A nanobody against a VapC family toxin, one variant at a time

The target is a VapC family toxin from a type II toxin-antitoxin system of Hyphomicrobiales, and the sequence used here may be one domain of it. VapC toxins are typically RNA-cutting enzymes. The binder is a nanobody, a single antibody domain that usually meets its target through three loops, CDR1 to CDR3. All structures and rankings below come from a structure prediction model; no assay has measured any of this binding.

Target sequence: MTTFFDTSALIALTKDTEEHHQWSREQFEAGKSRGPIVISPVVFSEYCVGMDSLEHVRQSLQSLGIESLTEDEAALFRASRAYIHYKTNNKGPKLSLLPDFLIGAAAETLGRPLVSTNERDFLKYFEGLHLIHPARRSSNPA

Starting nanobody sequence: EVQLVESGGGVVQPGGSLRLSCVASRINFRDATMAWYRQTPGNQRDWLATIFSDGSTNYADSVKGRFTVSRDNAKNTVYLQMNSLRPEDTALYYCRDPLNDYWGQGTLVTVSS

Residues are numbered sequentially along each chain, not by an antibody scheme. In the starting model, the nanobody lies against target helices and nearby loops. From CDR1, binder T33 hydrogen-bonds to target E29. From the framework, W47 rests on Q62 and S63 and makes a backbone hydrogen bond to Q59. In CDR2, T50 and N58 hydrogen-bond to the backbone of S63 and Q62, while F52 covers K32 and L64. In CDR3, D97 forms a salt bridge with R25, P98 meets L64, and L99 sits among L13, R25, F28 and L64, with a backbone hydrogen bond to H21. D101 makes a backbone hydrogen bond to D16, although the two acids carry like charges.

Each variant below is compared with the reference, the best design so far. The starting nanobody is the first reference.

1. The first variant carries three replacements: D31F in CDR1, F52Y in CDR2 and D101G in CDR3. Its computed binding goes down, and the reference stays. In the reference, D31 only grazes target E29, F52 lies on K32 and L64, and D101 sits near D16. The model finds no trustworthy placement for the variant, so its new contacts cannot be read. Removing an acid from beside D16 looks reasonable on charge alone, so the old contacts do not explain the loss, and three simultaneous changes leave the cause open.

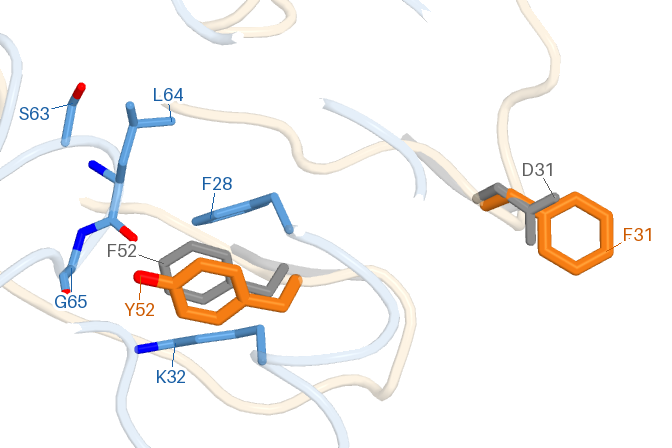
Close-up of F52Y and D31F, with the old side chains gray, the new ones orange, and target residues F28, K32, S63, L64 and G65 blue. Dashes in these pictures mark polar contacts in a single prediction; the description keeps to bonds found in a majority of the models.

2. Next come F52S in CDR2 and D101L in CDR3. This variant ranks far worse, so the reference is unchanged. F52 gives the nanobody an aromatic surface against target K32 and L64, and D101 holds D16 through its backbone. Again the model settles on no reliable placement. Serine is small and polar, so the loss of nonpolar cover over L64 may contribute, but D101L changes at the same time and could matter as much.

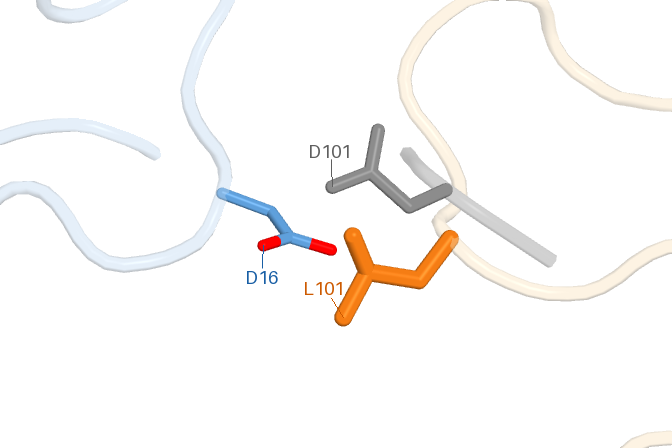
Close-up of D101L near target D16, with the variant laid onto the earlier design's pose.

3. This variant pairs S53D in CDR2 with D97P in CDR3. Computed binding drops sharply, and the reference stands. S53 lightly touches target E29, while D97 forms the salt bridge with R25. No dependable pose emerges for the variant. Both replacements look unfavorable on charge: S53D brings a negative group toward the acid E29, and proline cannot pair with R25. That is an inference, and the two effects cannot be separated here.

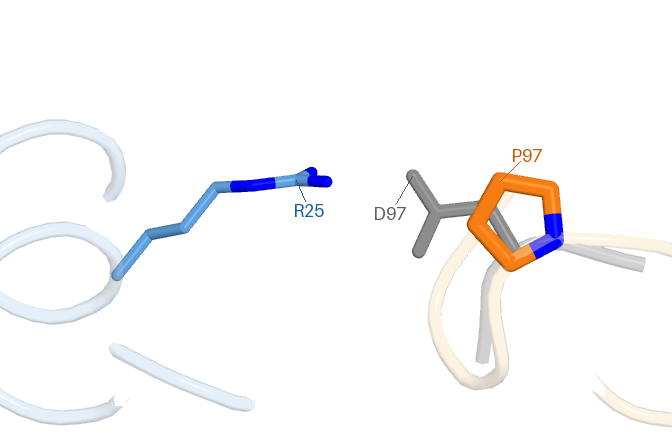
Close-up of D97P near target R25, with the variant laid onto the earlier design's pose.

4. Three replacements arrive together: R26Y in CDR1, and L99K and D101P in CDR3. The variant is predicted to bind far worse, and the reference is kept. R26 has no steady contact with the target, whereas L99 is surrounded by L13, R25, F28 and L64, and D101 meets D16. The variant's own placement is too uncertain to interpret. A plausible reason is that lysine puts a positive charge close to R25 and into a largely nonpolar setting, though its two companions may share the blame.

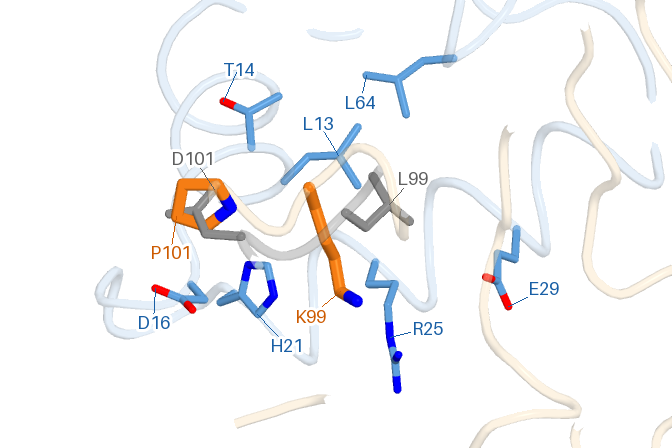
Close-up of L99K and D101P, with target residues L13, T14, D16, H21, R25, E29 and L64.

5. Here the replacements are D31P in CDR1, S53R in CDR2 and L99E in CDR3. The result is a large fall in computed binding, with no change of reference. D31 and S53 each graze target E29, and L99 has the same mostly nonpolar neighbors as before. The model gives no firm pose. Glutamate has the opposite charge to R25, yet the variant still fares badly, which fits the idea that a charged side chain is poorly suited beside L13, F28 and L64. The other two changes keep that idea tentative.

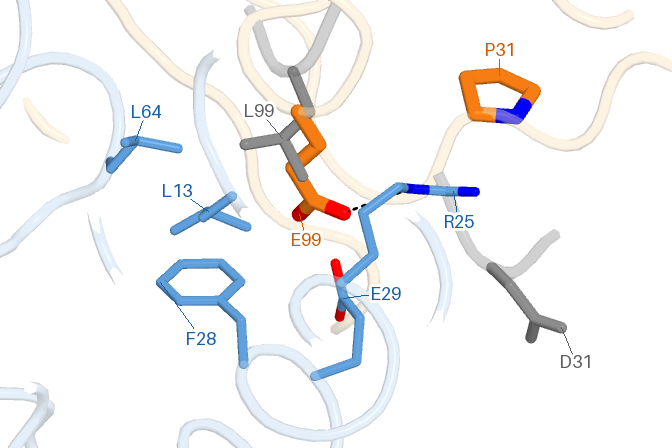
Close-up of L99E and D31P, with target residues L13, R25, F28, E29 and L64.

6. Now D54N in CDR2 is combined with L99I in CDR3. The variant ranks worse, and the reference remains in place. D54 just brushes target K32; L99 is the leucine packed among L13, R25, F28 and L64. No confident new contacts are available. Isoleucine is as nonpolar as leucine and differs mainly in shape, so polarity does not account for the drop, and the contacts do not show which replacement is responsible.

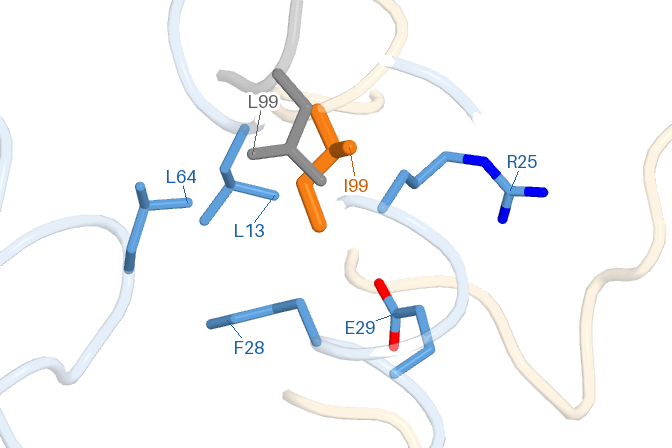
Close-up of L99I, with target residues L13, R25, F28, E29 and L64.

7. This variant has F52W in CDR2 and D97E in CDR3. It ranks far worse, leaving the reference as it was. F52 covers target K32 and L64, and D97 pairs with R25. Both replacements keep the general chemistry, aromatic for aromatic and acid for acid, but each side chain is larger. Tight space at one or both positions is a possible reason; without a trustworthy pose, it cannot be confirmed.

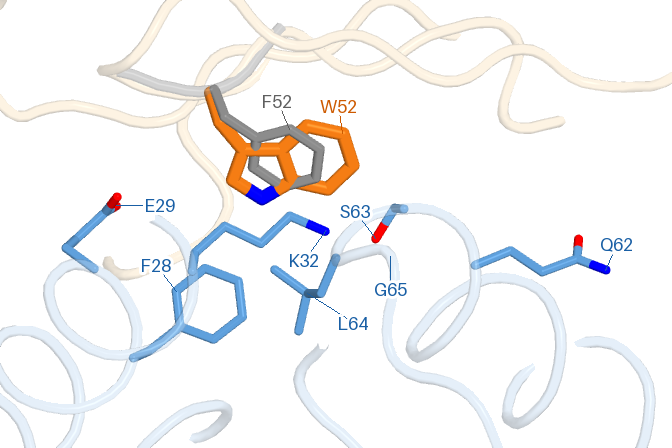
Close-up of F52W, with target residues F28, E29, K32, Q62, S63, L64 and G65 and the variant laid onto the earlier design's pose.

8. A single replacement, T50Y in CDR2, makes up this variant. Computed binding goes down by a large margin, and the reference holds. T50 packs against target S63 and hydrogen-bonds to its backbone. With tyrosine, the model no longer offers a reliable placement. Because nothing else changes, the loss belongs to T50Y, and the likely reason is bulk: a large aromatic ring replaces a small side chain that sits close to S63.

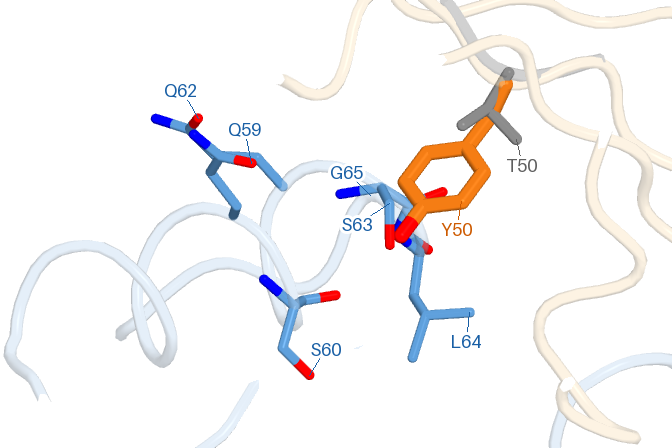
Close-up of T50Y, with target residues Q59, S60, Q62, S63, L64 and G65 and the variant laid onto the earlier design's pose.

9. T33S in CDR1 and D54N in CDR2 are made together. Computed binding goes up, and this variant becomes the new reference. T33 already hydrogen-bonds to target E29; S33 keeps a side-chain bond and adds one from its backbone. D54 only brushes K32, whereas N54 hydrogen-bonds to the backbone of K32. The extra polar contacts offer a reasonable explanation, shared between the two replacements.

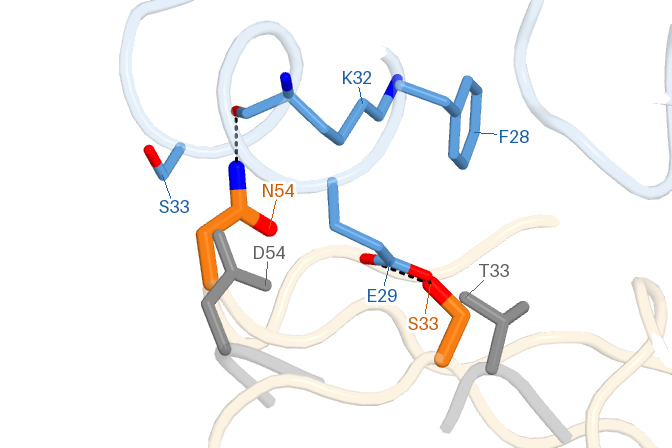
Close-up of T33S and D54N, with target residues F28, E29, K32 and S33.

10. On the new reference, S53N in CDR2 joins P98N and N100F in CDR3. The variant ranks better, and all three replacements are carried forward. S53 merely grazes target E29, while N53 hydrogen-bonds to E29 and to the backbone of E29 and S33, and also packs against K32 and S33. The binder shifts, and CDR3 trades contacts: P98 leaves L64, N98 makes a backbone hydrogen bond to R25, and F100 still only grazes R25. L99 moves from L13 and H21 toward E26 and E29, the D97 salt bridge disappears, and R96 comes near the like-charged R25. Asparagine's longer polar side chain probably helps at position 53, but the three effects are not isolated.

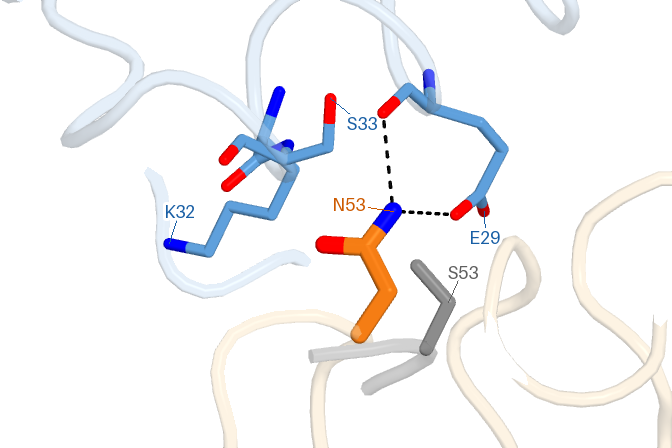
Close-up of S53N, with target residues E29, K32 and S33.

11. This variant changes two CDR2 asparagines, with N53Y and N58D. It ranks far worse, and the reference stays. N53 holds target E29 and S33 while packing on K32, and N58 hydrogen-bonds to the backbone of Q62. The variant has no dependable pose. Tyrosine is bulkier and lacks the amide group, and aspartate swaps a neutral amide for a charge, so either replacement could disturb these polar contacts.

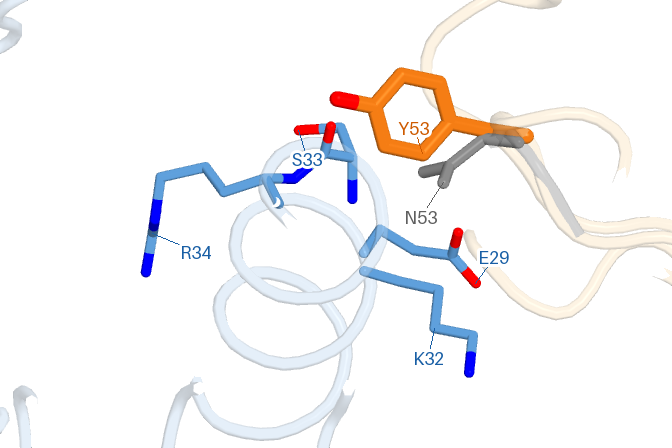
Close-up of N53Y, with target residues E29, K32, S33 and R34 and the variant laid onto the earlier design's pose.

12. S56N in CDR2 and F100W in CDR3 come next. Predicted binding is far weaker, and the reference is retained. S56 has only a slight touch with target K32, and F100 only a slight one with R25. Such thin contacts do not explain so large a loss, and the variant's placement is too unsure to add a reason.

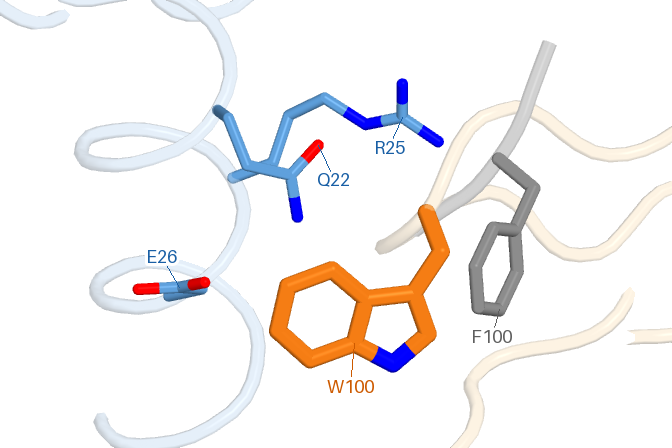
Close-up of F100W, with target residues Q22, R25 and E26 and the variant laid onto the earlier design's pose.

13. One replacement is made here, D101G in CDR3. The variant ranks better and becomes the reference. In the shifted pose, D101 forms a salt bridge with target R25 but also lies near the like-charged D16. G101 gives up both and only grazes R25, while N98 loses its backbone hydrogen bond to R25. Since contacts are lost overall, the gain is not obvious from them; relief from the repulsion at D16 is a plausible reason.

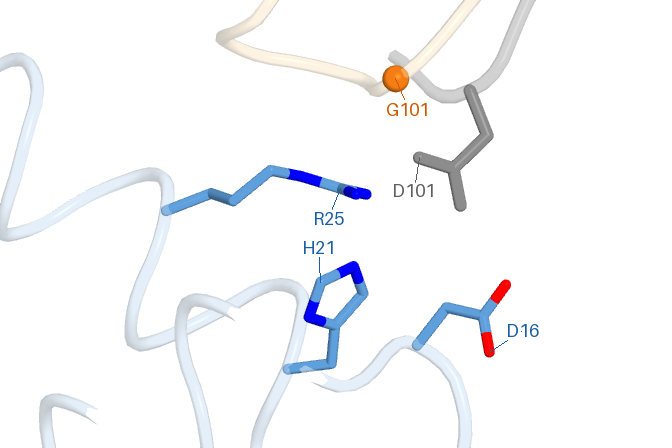
Close-up of D101G, with target residues D16, H21 and R25.

14. Three neighbors in CDR3 change at once: N98Q, L99W and F100H. The variant ranks far worse, so the reference is unchanged. Its pose shifts, and some contacts look attractive. Q98 hydrogen-bonds to target S63 and packs on L64, W99 reaches L13, R25, F28 and L64 and hydrogen-bonds to E29, and W47 regains a backbone bond to Q59. Against that, L99's backbone bond to Q22 and its packing on E26 and E29 are gone, as are F100's backbone bond to R25, both S33 bonds to E29, and F52's contact with G65. Losing the S33 anchor may matter, but the contact list alone does not settle it.

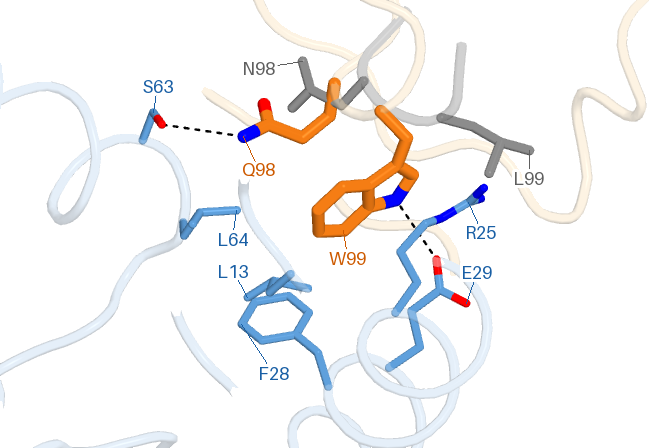
Close-up of L99W and N98Q, with target residues L13, R25, F28, E29, S63 and L64 and the old binder laid onto the new pose.

15. The replacement is N58D in CDR2, on its own. Computed binding falls steeply, and the reference stays. N58 hydrogen-bonds to the backbone of target Q62. D58 appears in a different pose, where it packs on M1, hydrogen-bonds to T2 and its backbone, and forms a salt bridge with R112. The loss can be assigned to N58D. The new negative charge may favor R112 over the original site, yet that salt bridge does not rescue the ranking.

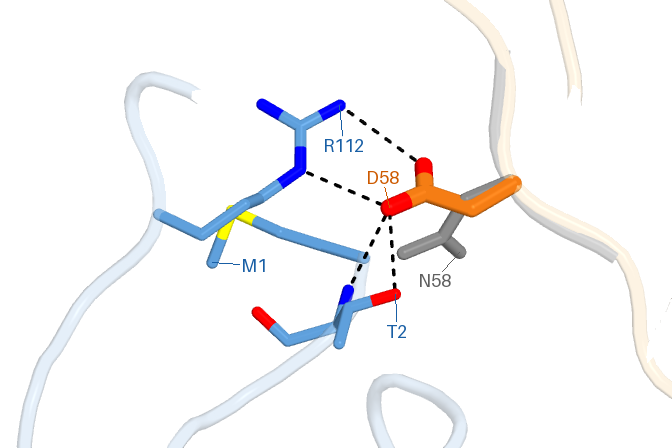
Close-up of N58D, with target residues M1, T2 and R112 and the old binder laid onto the new pose.

The best design overall is therefore the variant from paragraph 13. It ranks far better than the starting nanobody, and its predicted interface is moderately confident. It carries T33S, S53N, D54N, P98N, N100F and D101G.

Final nanobody sequence: EVQLVESGGGVVQPGGSLRLSCVASRINFRDASMAWYRQTPGNQRDWLATIFNNGSTNYADSVKGRFTVSRDNAKNTVYLQMNSLRPEDTALYYCRDNLFGYWGQGTLVTVSS

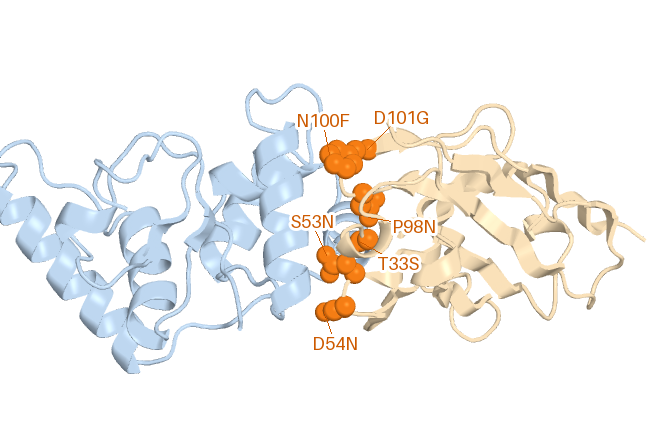
The whole final complex, with the target pale blue, the binder pale orange, and the side chains that differ from the start shown as orange spheres.

What this target wants from a binder

The predictions favor a CDR2 rich in small and neutral polar side chains, set against the target stretches from R25 to S33 and from Q59 to G65. Position 50 favors threonine, which reaches the backbone of S63; tyrosine alone is strongly disfavored. Position 58 favors asparagine on the backbone of Q62, and aspartate alone is costly. Asparagine at 53 and 54 serves E29, K32 and S33, while serine at 33 holds E29, though these gains came in combinations.

Position 52 appears to want phenylalanine, which in the final model covers F28, K32, L64 and G65. Tyrosine, serine and tryptophan all appeared in losing variants, always with other changes. Leucine is likewise the safest choice at 99, where lysine, glutamate, isoleucine and tryptophan all fared worse in company. At 101, glycine helped on its own in the later pose, but not alongside D31F and F52Y in the earlier one, so its value may depend on context. The D97 salt bridge with R25 is absent from the final interface, so it does not seem essential there.

The main things to avoid are bulk at position 50 and a negative charge at position 58. A longer contact list is also no guarantee, as variant 14 shows: the predictions favor keeping the whole set of anchors in place over gaining a few new ones.